# Nanobody variants against an antibiotic biosynthesis monooxygenase

The target was an antibiotic biosynthesis monooxygenase from Actinomycetota, or possibly one domain of it. The site combined helices, strands and nearby loops, with aromatic and aliphatic side chains among polar and charged ones.

Target sequence: MSEQGGPLFLVVTIKPRPDKRAEAEAQLQSMRRHTLEEPGCVFMHLVQPEDDPDNWVMLEMFRSRAAWNEHMRQPYNTEGNKILEDLLREPSDLRFLTEK

Starting nanobody (VHH): EVQLVESGGGLVRAGGSLRLSCAASLRPSLQYIVITGWFRQDPGKEREFVAAILTNTGETSYPDSVKGRFTISKDNARNAVYLQMNNLKPEDTAVYYCAVSRLFDVPDDEYDYWGQGTQVTVSS

The predicted pose of the binder on its target:
């Protein structure tokens, strides 16, 4: 069996400040573009629930826990999350999912 | 910024039990915490891993020295992690620290944030 199992699926709820939505979107898309170049990132989609105008969702999949660790070590992720602190109402809400 | 606060330490006789709590008092600037762990250390000695729990899956791990006696658990509603310590021995005497990590499978010294510690003393 592979150590640390298979892929990691995530639903990340992102809570932009109303007066910072354009800036937050630009920052998130920049981080997303860099992350998609990582060999371990399968997909990232920044989406918005149709019935919730105040929140966004990043749908993410990484190939493994090691891929997640590599992602979390990247400077654009670390610095991007620091920039986001000023653009979001509160820290993002992270939920890991298991494939059925 | 992340502030981790341990509580529940104290003096107990051998064979007794204690429950330690670790609560985050502020949301971390790094919101992707995947591991919470407990460690212990006597002055002048190396820190020893005691227990860890994966934040979202609940998977736990323990060294042989505490397996079967200690149980780590989490309460998502209170944003808190607990260490239930049963059948305590004098050898369990130490300062106990909680710590959290953004990374899976990290060595002890690579956890991102640490609490200030709580003393556990087990008397004969």
């Amino acid at each position: 069996m592979s150590e640390q199992g298979g892929p990691l699926f995530l639903v990340v709820t992102i809570k932009p400040r109303p007066d910072k939505r354009a800036e937050a979107e630009a920052q998130l898309q920049s981080m997303r573009r860099h992350t998609l170049e990582e060999p371990g990132c399968v997909f990232m989609h920044l989406v918005q629930p149709e019935d919730d105008p105040d929140n966004w969702v990043m749908l993410e999949m990484f190939r493994s826990r090691a891929a997640w660790n590599e992602h979390m070590r990247q400077p654009y992720n670390t610095e991007g999350n620091k920039i986001l602190e000023d653009l979001l109402r509160e820290p993002s809400d992270l939920r890991f999912l298991t494939e059925k | 910024e992340v502030q981790l606060v341990e509580s529940g330490g104290g003096l107990v006789r051998a064979g007794g039990s204690l429950r330690l709590s670790c609560a985050a008092s502020l949301r971390p600037s790094l919101q992707y915490i995947v591991i919470t762990g407990w460690f212990r250390q006597d002055p002048g000695k190396e820190r020893e891993f005691v227990a860890a729990i994966l934040t979202n899956t609940g998977e736990t791990s323990y060294p042989d020295s505490v397996k079967g006696r200690f149980t780590i658990s989490k309460d998502n509603a209170r944003n808190a992690v607990y260490l239930q310590m049963n059948n305590l021995k004098p050898e369990d005497t130490a300062v106990y620290y909680c710590a959290v990590s953004r990374l899976f499978d990290v060595p002890d010294d690579e956890y991102d944030y640490w609490g200030q510690g709580t003393q556990v003393t087990v008397s004969s």

Every structure and outcome here was computed, and none was measured. Numbering is sequential along each chain and follows no antibody scheme.

In the starting model, CDR3 lay against a target helix: binder Arg102, Leu103 and Phe104 together covered target Arg65, Trp68, Asn69 and Met72. In CDR1, Arg27 met target Pro91, Gln31 met target Ser92, and Tyr32 and Val34 bridged from the helix to the target's strand residues Leu94 and Phe96. Asn56 in CDR2 also touched target Phe96.

## Tyr32Phe

Removing the hydroxyl in CDR1 with Tyr32Phe was predicted to be neutral. The ring kept its contacts with target Trp68, Met72 and Leu94 and also reached Asn81. In this pose the hydroxyl apparently contributed little, and the starting design remained the current lead.

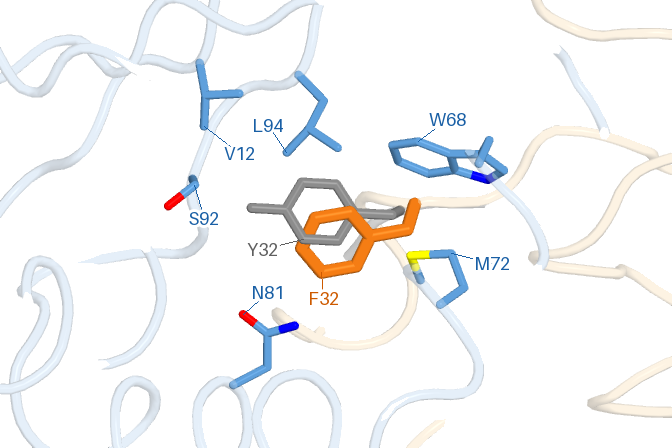
Tyr32Phe, with the old side chain gray, the new one orange, and target Val12, Trp68, Met72, Asn81, Ser92 and Leu94 blue. These views use one predicted model apiece and draw its polar contacts as dashes; the description keeps to bonds found in a majority of the models.

## Arg102Lys

The CDR3 replacement Arg102Lys ranked about level with the current lead and was not kept. Like arginine, lysine lay against target Met72 and hydrogen-bonded through its backbone to target Trp68. The two long, flexible cations seemed interchangeable here.

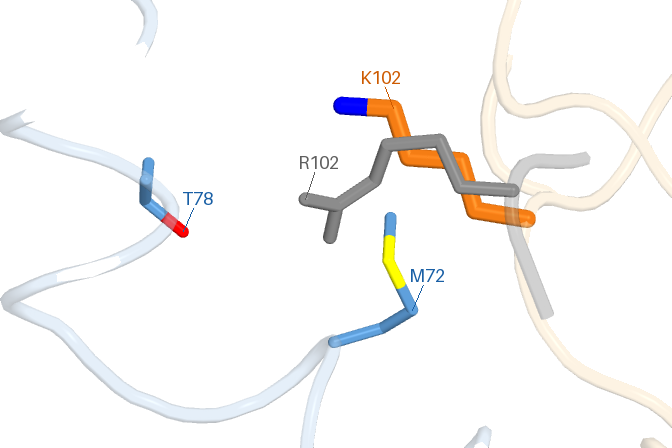
Arg102Lys beside target Met72 and Thr78.

## Arg102Phe

Arg102Phe was expected to enhance affinity, and the variant became the current lead. Local contacts did not explain this, since the phenylalanine gave up the backbone hydrogen bond and the packing against target Met72, and only grazed target Trp68.

The nanobody shifted, however. Binder Arg27 came against target Glu85, binder Pro28 settled on target Leu88 and Glu90, and binder Tyr32 left target Met72, now resting on Leu94 and Phe96. The benefit may have come from this reseating of CDR1, with the proline ring finding a nonpolar partner in the leucine.

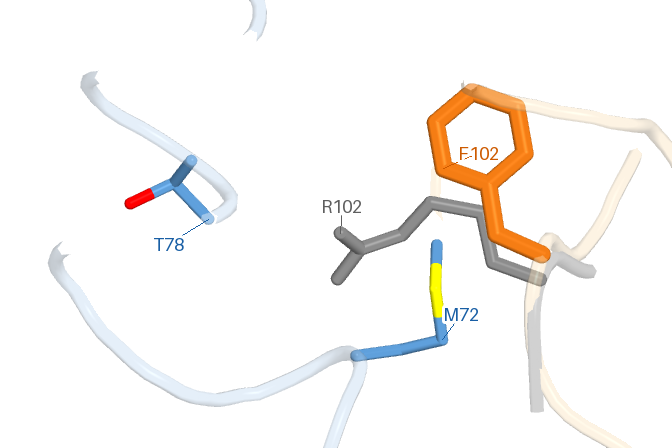
Arg102Phe with target Met72 and Thr78.

## Arg27Asn + Ser29Thr + Val34Ile

The CDR1 variant Arg27Asn + Ser29Thr + Val34Ile underperformed in silico. In the current lead, binder Ser29 touched target Asn81 and used its backbone to hydrogen-bond with target Ser92. Threonine lost these interactions, perhaps because its branched side chain fitted the loop poorly. The shorter Asn27 scarcely reached target Glu85, and Ile34 kept target Phe96 but lost Trp68. Each replacement gave something up, so none could be blamed alone.

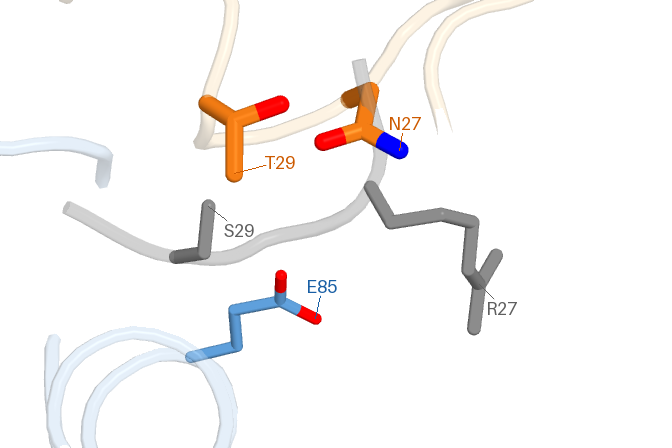
Ser29Thr and Arg27Asn near target Glu85, with the old binder superposed on the new pose.

## Phe104Lys

Phe104Lys in CDR3 was predicted to be strongly deleterious. The phenylalanine had nestled among target Arg65, Trp68 and Phe96, its backbone hydrogen-bonded to target Asn69. With lysine, the nanobody could not be placed reliably. A flexible cation was presumably a poor substitute for a flat ring beside aromatic residues and an arginine.

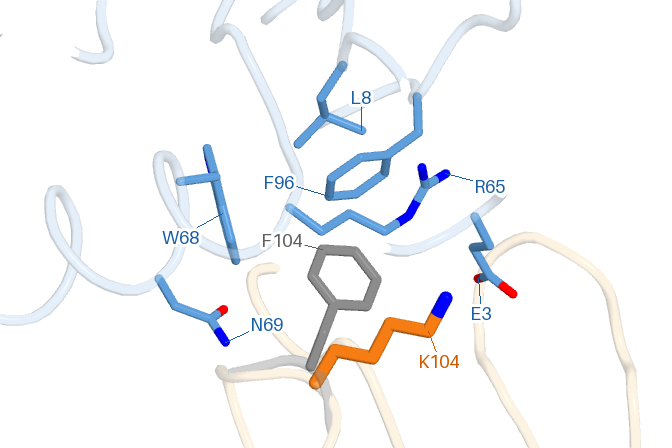
Phe104Lys laid onto the earlier design's pose, among target Leu8, Arg65, Trp68, Asn69 and Phe96.

## Leu54Ile + Phe102Arg + Leu103Tyr

Leu54Ile + Phe102Arg + Leu103Tyr ranked worse than the current lead. The restored arginine recovered its contacts with target Trp68 and Met72, Tyr103 covered target Asn69, Met72 and Arg73 just as leucine had, and Ile54 in CDR2 merely brushed target Arg65.

Meanwhile the pose moved, taking binder Pro28 off target Leu88 and Glu90 and breaking the main-chain pairing of binder Ser29 with target Ser92. That fitted the idea that position 102 influenced how CDR1 sat, although the other replacements could have contributed.

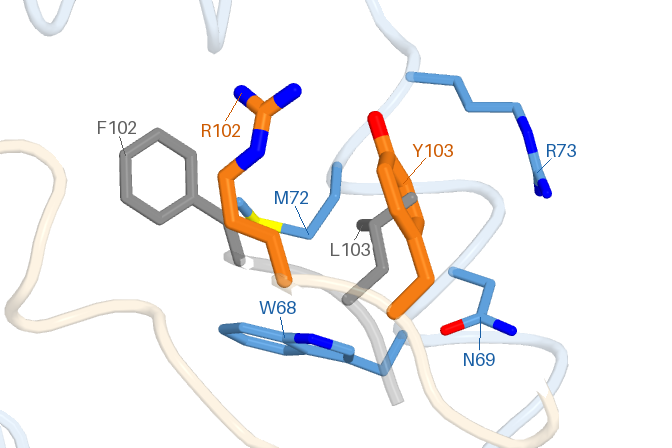
Leu103Tyr and Phe102Arg against target Trp68, Asn69, Met72 and Arg73.

## Pro28Asn + Tyr32Leu + Asn56Trp

Together, Pro28Asn + Tyr32Leu + Asn56Trp were expected to reduce affinity greatly. The contacts gave little warning. Asn28 kept proline's partners, added target Pro91 and hydrogen-bonded to the backbone of target Leu88. Leu32 still met target Leu94 and Phe96, and Trp56 extended from target Phe96 to Arg95, although binder Leu30 lost target Leu28. Losing proline's rigidity, losing the tyrosine ring or accommodating a bulky indole could each have been costly.

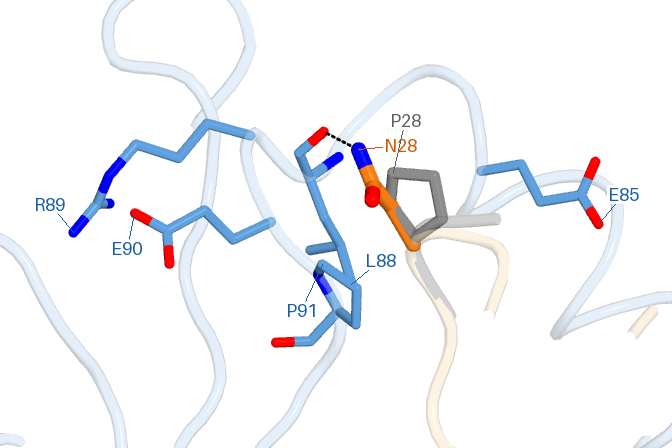
Pro28Asn beside target Glu85, Leu88, Arg89, Glu90 and Pro91.

## Tyr32Phe on the Phe102 background

Made again with Phe102 in place, Tyr32Phe was predicted to be harmful. The ring kept target Leu94 but left Phe96 for Met72 and Asn81. As the pose shifted, binder Pro28 lost target Leu88 and Glu90, and binder Ser29 lost target Asn81. The hydroxyl, dispensable at the start, may have helped orient the ring in the reseated loop, though no hydrogen-bond partner for it was evident.

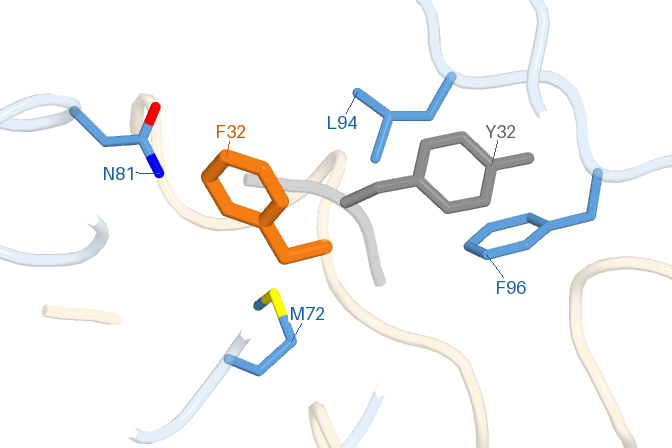
Tyr32Phe among target Met72, Asn81, Leu94 and Phe96.

## Ser29Leu + Tyr32Phe + Phe104Tyr

The combination Ser29Leu + Tyr32Phe + Phe104Tyr ranked worse. Leu29 forfeited the hydrogen bonds to target Ser92, and Phe32 again moved toward target Met72. Tyr104 held on to target Arg65, Trp68 and Asn69 but lost Phe96. In the shifted pose, binder Arg27 and Pro28 also lost contacts. With CDR1 so disturbed, the effect of the added hydroxyl at position 104 could not be separated out.

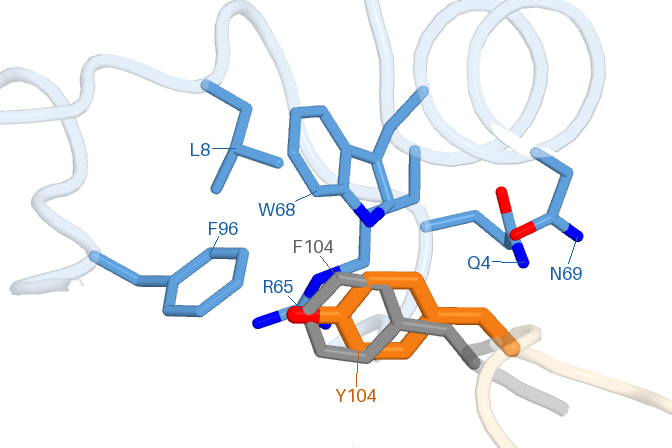
Phe104Tyr with target Gln4, Leu8, Arg65, Trp68, Asn69 and Phe96.

## Leu26Phe

Leu26Phe, early in CDR1, underperformed the current lead in silico. Leucine had touched target Pro91, and the larger ring added target Glu90, but binder Leu30 lost contact with target Leu28. Extra contact with a charged loop residue may have been a poor trade for hydrophobic packing further along CDR1.

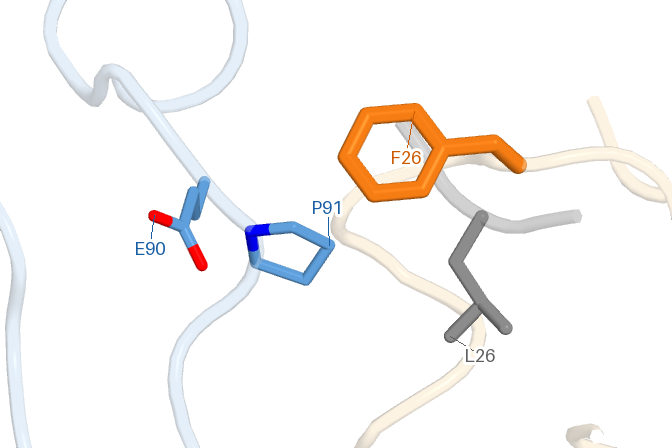
Leu26Phe next to target Glu90 and Pro91.

## Tyr32Phe + Phe102His + Asp112Ala

Tyr32Phe + Phe102His + Asp112Ala was predicted to be deleterious. His102 behaved like the original arginine, bonding through its backbone to target Trp68 and lying on Met72. Phe32 exchanged target Phe96 for Val12, Trp68 and Met72, while position 112 in CDR3 had no consistent target contact before or after. Binder Ser29 gained a hydrogen bond to target Glu85 but lost Asn81 and its main-chain pairing with Ser92. Once more, closer contact with the helix seemed to come at the expense of CDR1's seating.

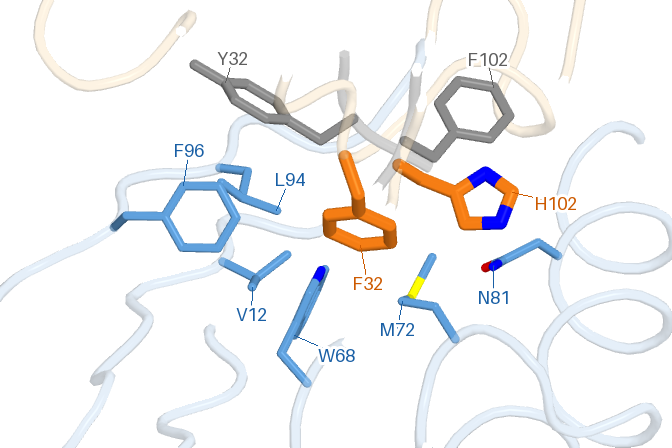
Tyr32Phe and Phe102His with target Val12, Trp68, Met72, Asn81, Leu94 and Phe96.

## Phe104Leu

Phe104Leu was expected to reduce affinity sharply. As with lysine, no dependable pose emerged. Since leucine is nonpolar, hydrophobicity alone appeared insufficient, and the surface formed by target Arg65, Trp68 and Phe96 probably required a broad aromatic ring.

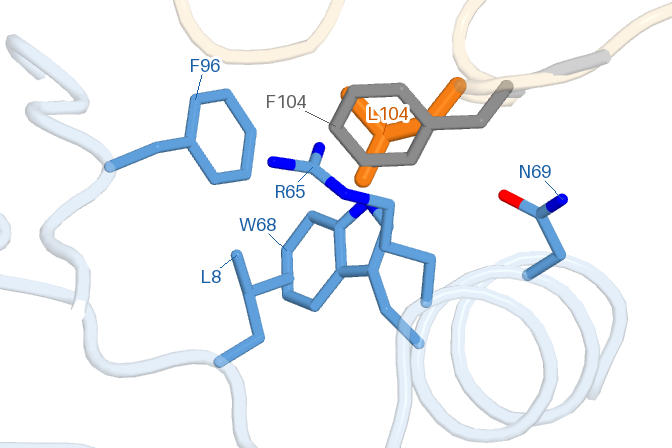
Phe104Leu with target Leu8, Arg65, Trp68, Asn69 and Phe96.

## Gln31Arg + Leu54Glu + Glu59Arg

Gln31Arg + Leu54Glu + Glu59Arg outperformed the current lead in silico, and all three replacements were carried forward with Phe102. Arg31 lay against target Asn81 as glutamine had, and position 54 still made no lasting contact. In CDR2, Glu59 had sat near the like-charged target Glu3, whereas arginine lightly touched target Met1 and Ser2. Relief of that repulsion was a plausible cause, but none of the three was tested alone.

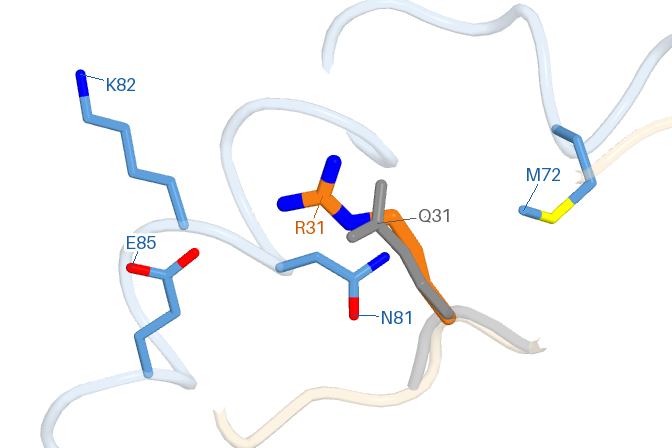
Gln31Arg near target Met72, Asn81, Lys82 and Glu85.

## Ile35Thr

Ile35Thr in CDR1 ranked worse than the current lead. Neither side chain consistently touched the target, yet the pose moved. Binder Arg31 and Glu110 gained salt bridges to target Asp93 and Arg73, respectively, while binder Arg27 lost its bridge to target Glu85. Isoleucine may have supported the loop from within better than the smaller, polar threonine could.

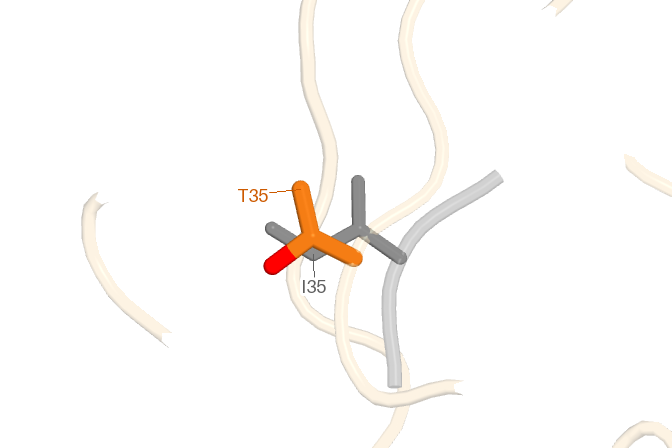
Ile35Thr, with no target residue near enough to be drawn.

## Thr57Trp + Leu103Phe + Asp105Phe

Thr57Trp + Leu103Phe + Asp105Phe was predicted to be harmful. In CDR2, Trp57 lay on target Arg65 and Thr98, where threonine had only grazed Arg65. In CDR3, Phe103 kept leucine's partners, and Phe105 reached target Arg65, which aspartate had not. These contacts did not explain the loss, though the new rings may have crowded the region around binder Phe104.

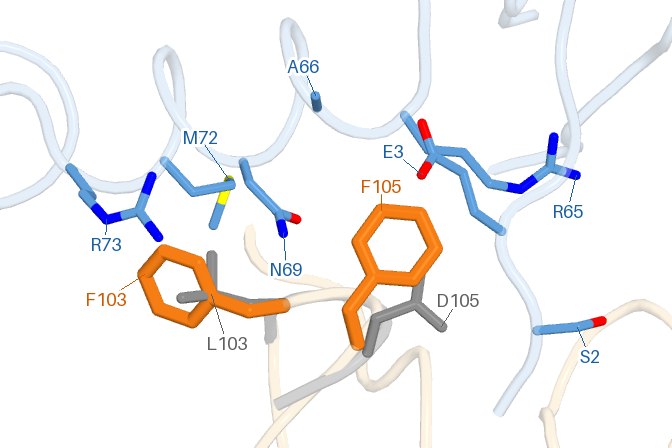
Leu103Phe and Asp105Phe with target Arg65, Ala66, Asn69, Met72 and Arg73.

## Tyr32Phe on the Arg31, Glu54, Arg59 and Phe102 background

On this background, Tyr32Phe again underperformed in silico. The ring kept target Leu94 and exchanged Phe96 for Met72 and Asn81. Binder Glu1 moved away from the like-charged target Glu85, but that apparently did not compensate.

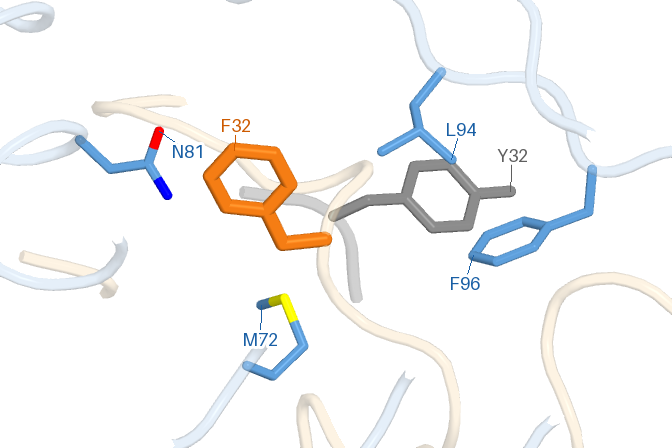
Tyr32Phe beside target Met72, Asn81, Leu94 and Phe96.

## Gln31Arg + Leu54Glu + Glu59Arg + Arg102Phe

The best design overall carried Gln31Arg + Leu54Glu + Glu59Arg + Arg102Phe. It ranked far better than the start, and its interface was predicted with moderate confidence.

Final nanobody: EVQLVESGGGLVRAGGSLRLSCAASLRPSLRYIVITGWFRQDPGKEREFVAAIETNTGRTSYPDSVKGRFTISKDNARNAVYLQMNNLKPEDTAVYYCAVSFLFDVPDDEYDYWGQGTQVTVSS

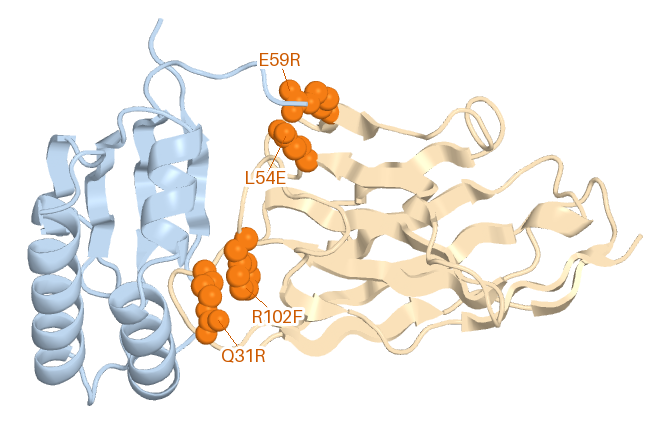
The final complex, with the target pale blue, the binder pale orange, and the side chains that differ from the start as orange spheres.

The predictions favored a binder that held the target helix with nonpolar CDR3 side chains. Phe104 was the clearest requirement, lying among target Arg65, Trp68 and Phe96. Beside it, Leu103 covered target Asn69, Met72 and Arg73, and Phe102, which touched target Met72 in the final model, was preferred to arginine.

In CDR1, the favored arrangement had a cation, Arg27, salt-bridged to target Glu85 and Asp86, with compact Pro28 and Ser29 pairing their backbones with target Glu85 and Ser92. Aliphatic Leu30 lay among target Ile14, Leu28 and Leu84, and Tyr32 rested on target Leu94 and Phe96.

The predictions disfavored nonaromatic residues at 104, losing the Tyr32 hydroxyl once Phe102 was present, a ring at 26 and threonine at 35. Combined variants also argued, less certainly, against larger residues at 29, an acid at 59 and tryptophan in CDR2. Keeping CDR1 seated appeared to matter more than adding contacts.